# Design review: a helical minibinder against a CdiI immunity protein domain

The starting design was a 93-residue minibinder that laid its second helix against a CdiI immunity protein domain-containing protein from Ancalomicrobiaceae. All structures and binding outcomes here were computed, not measured.

Target sequence: MKIPPYFQRASEGFYQGALEYGGHTVEDCVGFGVGSVPQSQCPTLLEWLDFLIASPPEVVAEAWSSLRCEYDWEDPEFIRDILRQMRELCAHRVATGGGGMPG

Starting design: PSKKEMVKALTEIAKRIIRELGMENADLDNYIRHLILRVVIEAESPEEVEEVAREFLELHEYQYENFVEAFGSEKAERLIREVVEAIIKAMRQ

Modelled complex:
């Protein structure tokens, strides 16, 4: 599946060992990844995330497995939950114009 | 020490450095924790630490520039230098 660069960027918070060695939560990984996406790309990323979240499970899994990401989970619903967390942060940045920093 | 133990110890050191510099911020904390992780995993020796850290900063420059804007370049550069020095020291033990 073709992956937009800003989706690849958002996924980079799930770096090798982040959960195992780094002690990062999923929330930390999502926060770092979305935080690395330029403000100008957030509206487009939001549209992509809305598309994936609404997609059938096999599309969700295919999109994630197409990333250059060390974490390749088997459960599409786990992946969808990660996408919802990304979407929430992305939507916040769009709504605030980047003026607020989520916690 | 294992990589996991080293990352954990370095994270606590970085938290103290951030607090001493007056730079406490949840996004900065998360950024530095990712830097530490990347360097500990990728640097094969203490001599590689500075290069790997530089590569991380370049790859994730959008966030780094936000921290420079928020805290000033002098504090941001000092934070990176002190964290890099801590990583080098940890790898030599």
């Amino acid at each position: 599946m073709k992956i937009p660069p800003y989706f690849q960027r958002a996924s980079e918070g799930f770096y090798q060992g982040a959960l195992e060695y780094g002690g990062h939560t999923v929330e930390d990984c999502v926060g770092f990844g979305v935080g690395s996406v330029p403000q100008s790309q957030c509206p487009t990323l939001l549209e992509w995330l809305d598309f994936l979240i609404a997609s059938p499970p096999e599309v969700v899994a295919e999109a994630w497995s197409s990333l250059r990401c060390e974490y390749d989970w088997e459960d599409p619903e786990f992946i969808r939950d990660i996408l919802r967390q990304m979407r929430e942060l992305c939507a916040h940045r769009v709504a605030t114009g980047g003026g607020g920093m989520p916690g | 020490p294992s990589k996991k133990e080293m990352v954990k110890a370095l994270t606590e050191i970085a938290k103290r450095i951030i607090r001493e510099l007056g730079m406490e911020n949840a996004d900065l904390d998360n950024y530095i924790r990712h830097l530490i992780l990347r360097v500990v995993i990728e640097a094969e020796s203490p001599e590689e630490v500075e290069e790997v850290a530089r590569e991380f900063l370049e790859l994730h420059e959008y966030q780094y520039e936000n921290f420079v804007e928020a805290f000033g370049s002098e504090k941001a550069e000092r934070l990176i230098r002190e964290v890099v020095e801590a990583i080098i020291k940890a790898m030599r033990q």

Helix 2 ran from target Asp28 and Phe32 along the target loop spanning Gly13 to His24. Helix 1 reached target Tyr21, helix 3 met target Phe32, and helix 4 covered target Gly35 to Gln39. Below, residues belong to the binder unless identified as the target's.

## Helix 2 and its flanks

The first candidate carried Asn30→Lys + Leu37→Ile + Leu59→Gln. Asn30 had hydrogen-bonded to the backbone of target Asp28, Leu37 had rested on target Tyr15, Gly17 and Ala18, and Leu59 had grazed target Arg9. It was predicted to bind far worse. No reliable complex emerged, so the loss of Asn30's short-range hydrogen bond was only a possible cause.

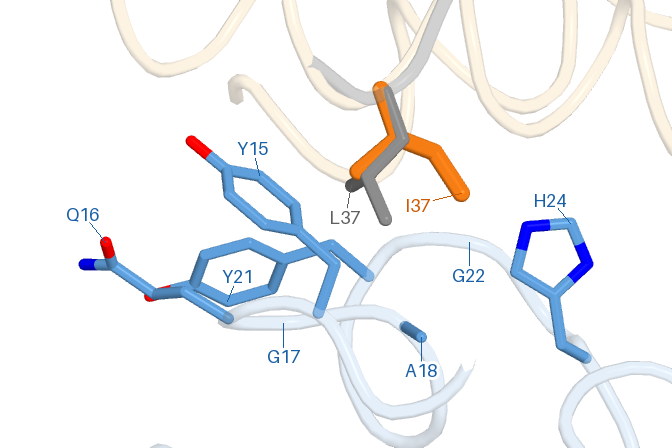
Leu37→Ile overlaid on the earlier pose near target Tyr15, Gly17 and Ala18, with the old side chain gray, the new one orange and target residues blue. In every panel, a dashed line is a polar contact in that particular model; the discussion ignores those that don't recur across predictions.

Next came Lys4→Arg + Arg33→Asn + Tyr62→Gln + Gln63→Asn. Lys4 had touched target Tyr21, and Arg33 had formed a salt bridge with target Asp28. Tyr62 had covered target Val37 and Pro38, while Gln63 had hydrogen-bonded to target Phe32 and Ser36. Predicted affinity decreased sharply, and the binder's placement became uncertain. Shortening both Arg33 and Tyr62 may have loosened separate anchors at once.

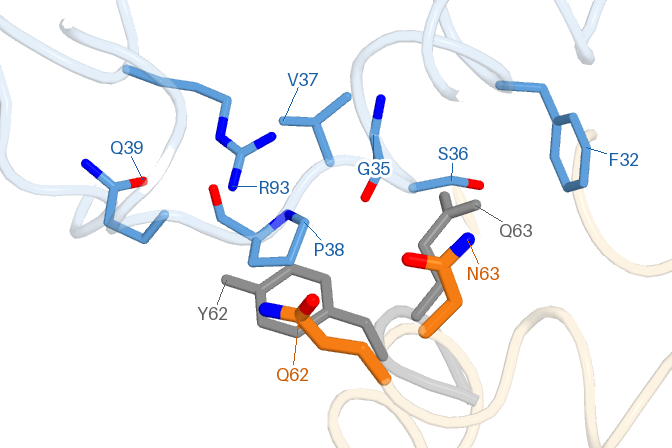
Tyr62→Gln + Gln63→Asn overlaid on the earlier pose near target Ser36, Val37 and Pro38.

Val7→Ile + His34→Phe + Leu59→Lys + Glu61→Ser reached the interface's center, where His34 had hydrogen-bonded to the backbone of target Gly13 and touched target His24 and Phe32. Val7 and Leu59 had made marginal contacts, and Glu61 no lasting one. This candidate was predicted to bind better and became the running best.

Phe34 gave up the hydrogen bond but nestled among target Tyr15, His24, Asp28, Cys29 and Phe32, while Ile7 settled against target Tyr21 and Gly22. Lys59 and His60 replaced Glu42 as hydrogen-bond partners of target Tyr15, and Arg38 paired with target Glu70. Fuller nonpolar packing probably helped, though no substitution was tested alone.

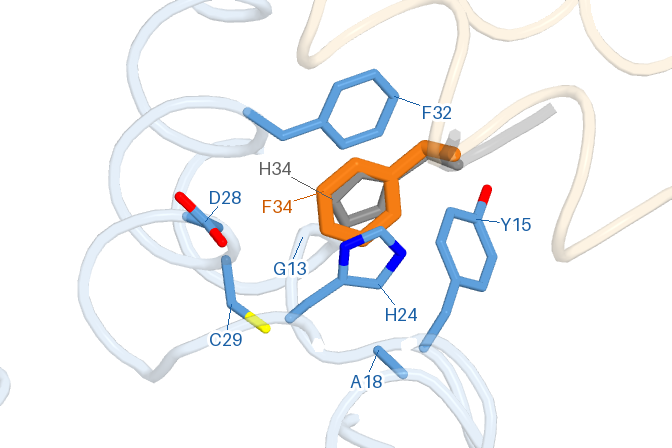
His34→Phe among target Tyr15, His24, Cys29 and Phe32.

Ala26→Val + Arg33→His + Leu37→Thr was built on that design. Ala26 had lacked a steady partner, Arg33 had paired with target Asp28, and Leu37 had lain against target Gly17, Ala18 and His24. Predicted affinity was essentially unchanged, so the running best stayed. His33 lost the salt bridge but kept touching target His24 and bonded to the backbone of target Gly22, while Thr37 hydrogen-bonded to target His24. These bonds may have offset the losses.

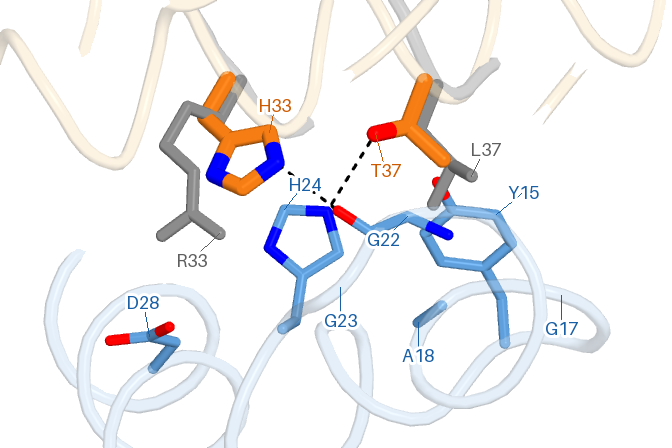
Arg33→His + Leu37→Thr beside target Gly22, His24 and Asp28.

## The patches around target Phe32 and Tyr21

Asp27→Leu + Tyr31→Trp + Ile41→Pro + Tyr62→Ala replaced residues that had touched, respectively, target Met101, Phe32, Gly17 and the Val37–Pro38 pair. The result was expected to be a much weaker binder and could not be placed reliably. Proline may have distorted helix 2, and alanine could hardly cover the surface that Tyr62 had.

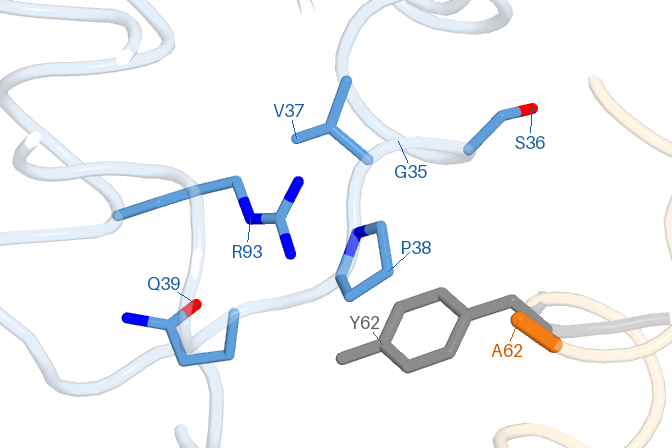
Tyr62→Ala overlaid on the earlier pose near target Val37, Pro38 and Gln39.

In Ile7→Asp + Asn30→Arg + Tyr31→His, the outgoing residues had met target Tyr21 and Gly22, Asp28, and Phe32, in that order. Predicted affinity decreased steeply, leaving no trustworthy binding geometry. A charge at Ile7's nonpolar contact and a long side chain at Asn30's site were both plausible liabilities.

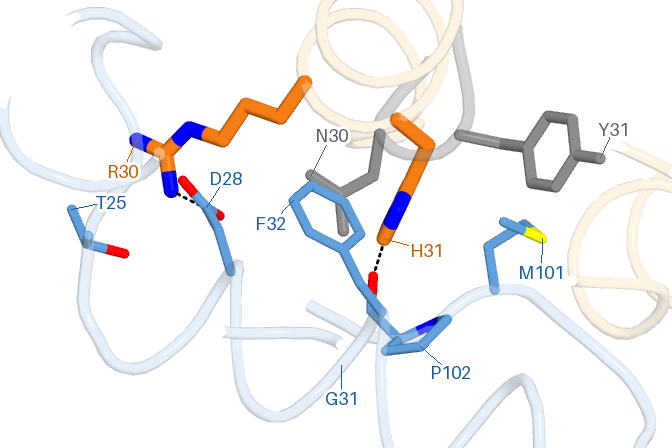
Asn30→Arg + Tyr31→His near target Asp28 and Phe32.

Of the positions in Val39→Ala + Ile41→Met + Glu69→Lys, only Ile41 had held a steady contact, with target Gly17. Predicted affinity increased, making this the running best. Met41 lay against target Tyr15 and Tyr21, suggesting that a longer, flexible side chain suited those rings, although the other substitutions may have contributed. Leu37 and Glu42 regained their interactions with target Tyr15, while Lys59 and His60 lost their hydrogen bonds to it and Arg38 lost its salt bridge.

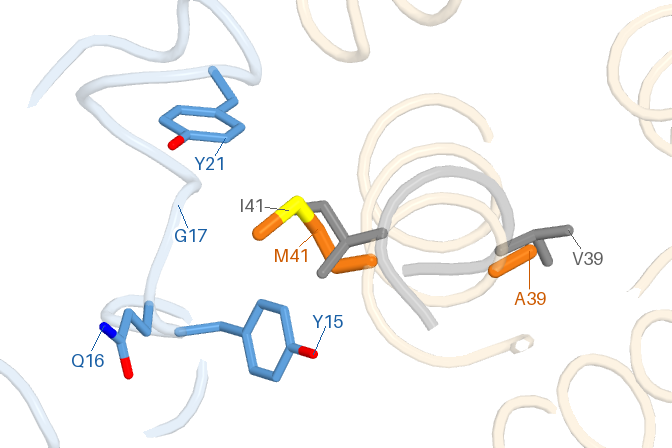
Val39→Ala + Ile41→Met with target Tyr15, Gly17 and Tyr21.

Lys3→Trp + Tyr31→Ile + Met41→Ile + His60→Ser altered both patches. Lys3 and Met41 had touched target Tyr21, and Tyr31 and His60 had leaned on target Phe32. This candidate was predicted to bind much worse, with no dependable pose. Besides reversing the methionine substitution, it removed rings beside target Phe32, which likely cost packing.

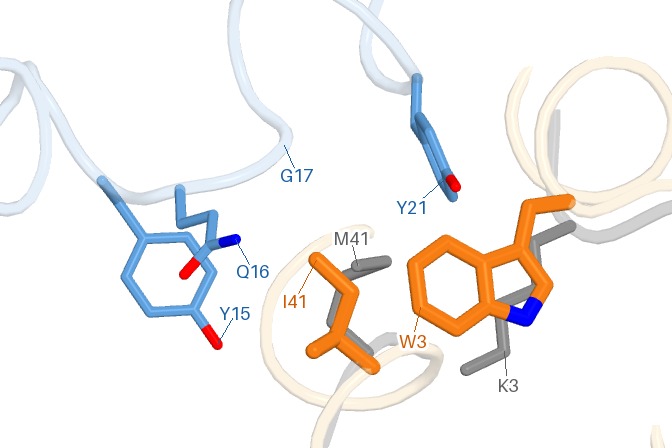
Lys3→Trp + Met41→Ile overlaid on the earlier pose near target Tyr15 and Tyr21.

## Charged side chains near target Asp28 and Tyr15

The next candidate was Asn25→His + Tyr31→Ala + Arg33→Lys + Phe71→Tyr. Asn25 and Phe71 had brushed the target's C-terminus, and Tyr31 had contacted target Phe32. Arg33 had supplemented its salt bridge with hydrogen bonds to target Gly22, Gly23 and His24. A large decrease in predicted affinity followed. Lys33 kept the salt bridge without those bonds, and Ala31 offered target Phe32 only a methyl group. Either change could have mattered, and preserving the charge was not enough here.

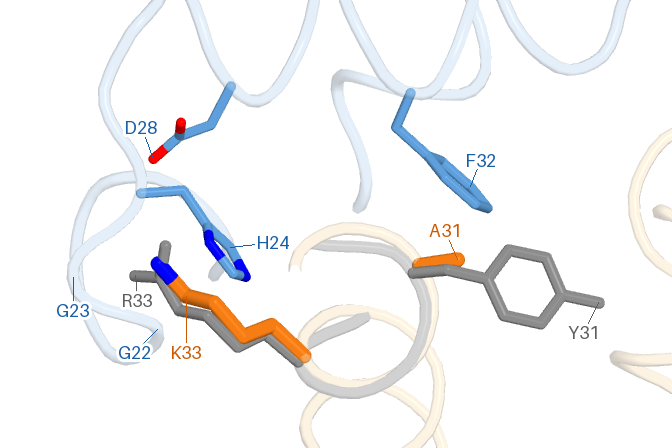
Tyr31→Ala + Arg33→Lys near target His24, Asp28 and Phe32.

Arg33→Glu + Phe56→Leu + Tyr62→Met changed the same arginine, along with Phe56 on target Phe32 and Tyr62, which had hydrogen-bonded to target Gln39 and Arg93. It was expected to be a far weaker binder. No convincing complex was modelled, but repulsion between Glu33 and target Asp28 may have compounded the loss of the aromatic rings.

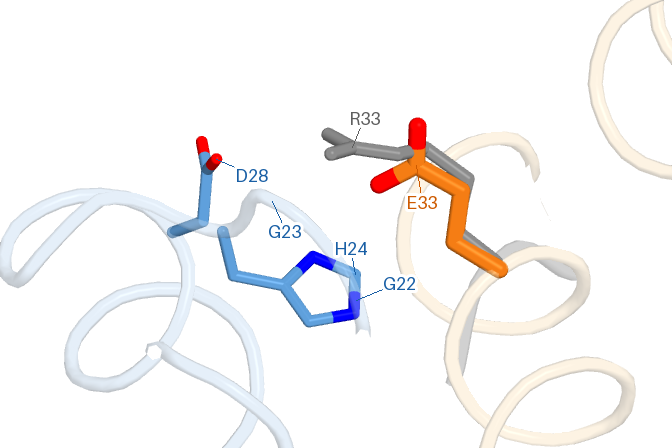
Arg33→Glu overlaid on the earlier pose near target His24 and Asp28.

Before Lys3→Glu + Asp27→Glu + Arg38→Glu, Lys3 had rested on target Tyr21, Asp27 had skimmed target Pro102, and Arg38 had lain along target Tyr15. The candidate was predicted to bind far worse. Glu3 and Glu27 found no steady partners. Glu38 still touched target Tyr15, but Leu37's packing and Glu42's hydrogen bond to that tyrosine disappeared. Added negative charge probably suited this acidic target poorly.

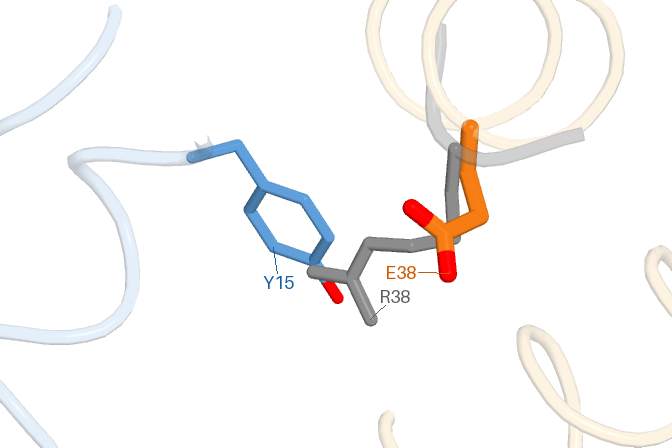
Arg38→Glu beside target Tyr15.

## The binder loop facing target Glu12 and Phe32

Tyr31→Phe + His60→Phe + Gln63→Asn exchanged the Tyr31 and His60 rings that had met target Phe32, plus a glutamine that now touched target Gly35. Predicted affinity stayed about level, and the candidate was not carried forward. Phe31 preserved its contact, suggesting that the hydroxyl was dispensable. Phe60 reached target Glu12, Phe32 and Ser36, Asn63 touched target Ser36, and Lys59 gained a salt bridge with target Glu12.

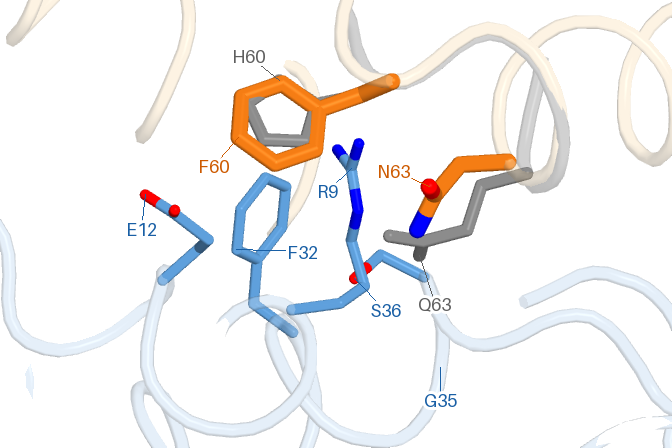
His60→Phe + Gln63→Asn near target Glu12, Phe32 and Ser36.

Pro1→Met + Glu44→Lys + His60→Phe again replaced the histidine on target Phe32, this time alongside residues without steady target contacts. This candidate was expected to be a stronger binder and became the running best. Phe60 spanned target Glu12 and Phe32, Lys59 again paired with target Glu12, and Met1 and Lys44 made no lasting contact. Similar gains had appeared in the preceding candidate, so they did not fully explain the improvement. Its other substitutions may have masked a benefit, or Lys44 may have improved the overall charge match.

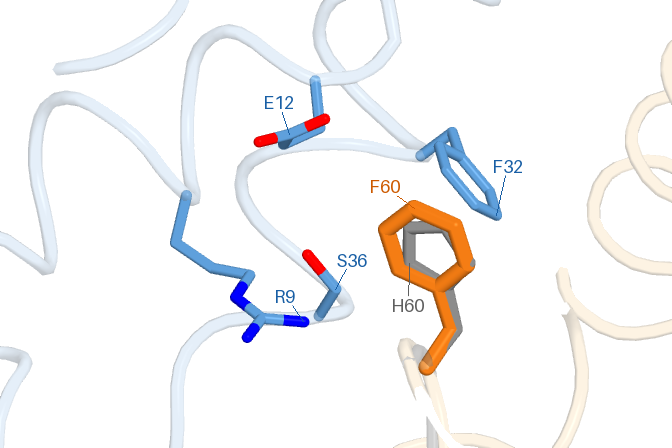
His60→Phe near target Arg9, Glu12 and Phe32.

## Helix 2 against the target's glycine-rich loop

Arg33→Tyr + Phe34→Tyr + Arg38→Glu involved the arginines that had met target Asp28 and Tyr15, and the central ring that had sat among target Gly13, Ala18, His24, Asp28, Cys29 and Phe32. Predicted affinity decreased greatly. Both tyrosines found backbone hydrogen bonds, but the salt bridge vanished, Tyr34 lacked the contacts with target Asp28 and Cys29, and Glu38 scarcely reached target Tyr15. The new bonds apparently could not repay those losses.

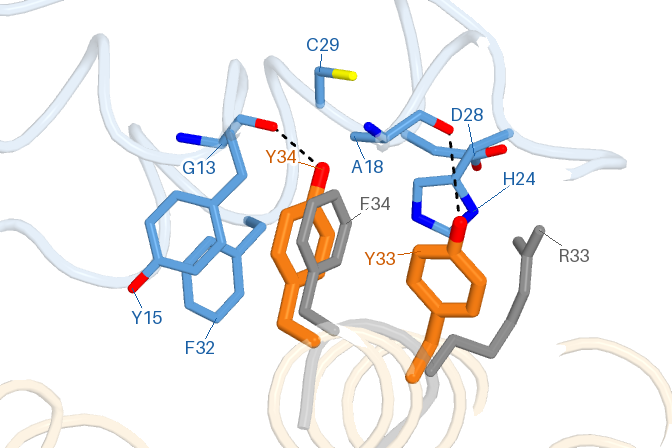
Arg33→Tyr + Phe34→Tyr among target Gly13, Ala18, His24 and Asp28.

Arg33→Gln + Leu37→Ile + Lys59→Leu changed the salt-bridge partners of target Asp28 and Glu12, and the leucine on target Tyr15, Gly17 and Ala18. It was predicted to bind much worse and had no well-defined pose. Removing both positive charges was a likely contributor.

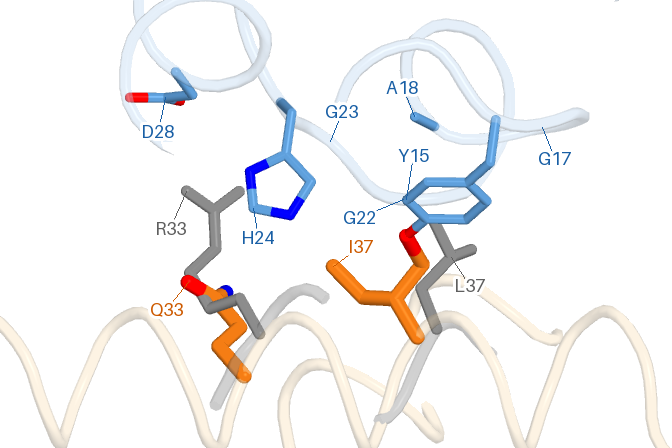
Arg33→Gln + Leu37→Ile near target Tyr15, His24 and Asp28.

With Lys4→Gln + Leu37→His + Phe60→Ile + Ala70→Leu, the affected contacts were Lys4 on target Tyr21, Leu37 on the target loop, Phe60 on target Glu12 and Phe32, and Ala70's faint touch on target Pro102. The candidate was expected to be a far weaker binder. Without a reliable complex the cause stayed unclear, though losing the ring at position 60 may have played a part.

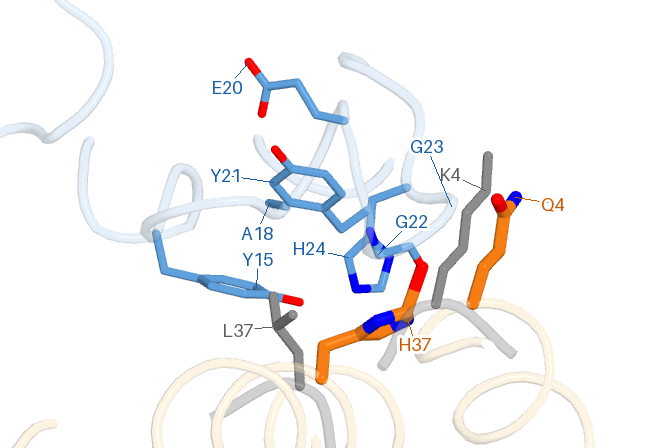
Lys4→Gln + Leu37→His near target Tyr15, Ala18 and Tyr21.

## The whole interface

The best design overall was the Pro1→Met + Glu44→Lys + His60→Phe candidate, which inherited Val7→Ile + His34→Phe + Leu59→Lys + Glu61→Ser and Val39→Ala + Ile41→Met + Glu69→Lys. It was predicted to bind far better than the start, with a confidently modelled interface.

Final design: MSKKEMIKALTEIAKRIIRELGMENADLDNYIRFLILRAVMEAKSPEEVEEVAREFLEKFSYQYENFVKAFGSEKAERLIREVVEAIIKAMRQ

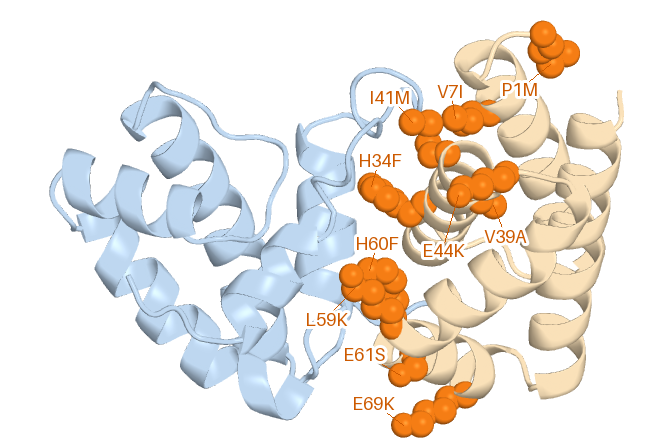
The final complex, with the target pale blue, the binder pale orange and side chains that differ from the start as orange spheres.

Because substitutions always came in groups, preferences at single positions remained inferences. The predictions favored an aromatic cluster around target Phe32: Phe34 at the center, Phe56, Phe60, and tyrosine or phenylalanine at position 31. Along the target loop bearing Tyr15 and Tyr21, they favored nonpolar Ile7, Leu37 and Met41, edged by Lys4, Arg38 and hydrogen-bonding Glu42.

The favored polar anchors were Asn30 and Arg33 at target Asp28 and Lys59 at target Glu12, with Tyr62 supplying both a ring for target Val37 and Pro38 and hydrogen bonds nearby. Histidine at position 33 was tolerated together with threonine at 37. The predictions argued against combinations that added acidic residues at the interface, stripped the rings from positions 31, 60 or 62, or replaced Asn30 with a long basic side chain.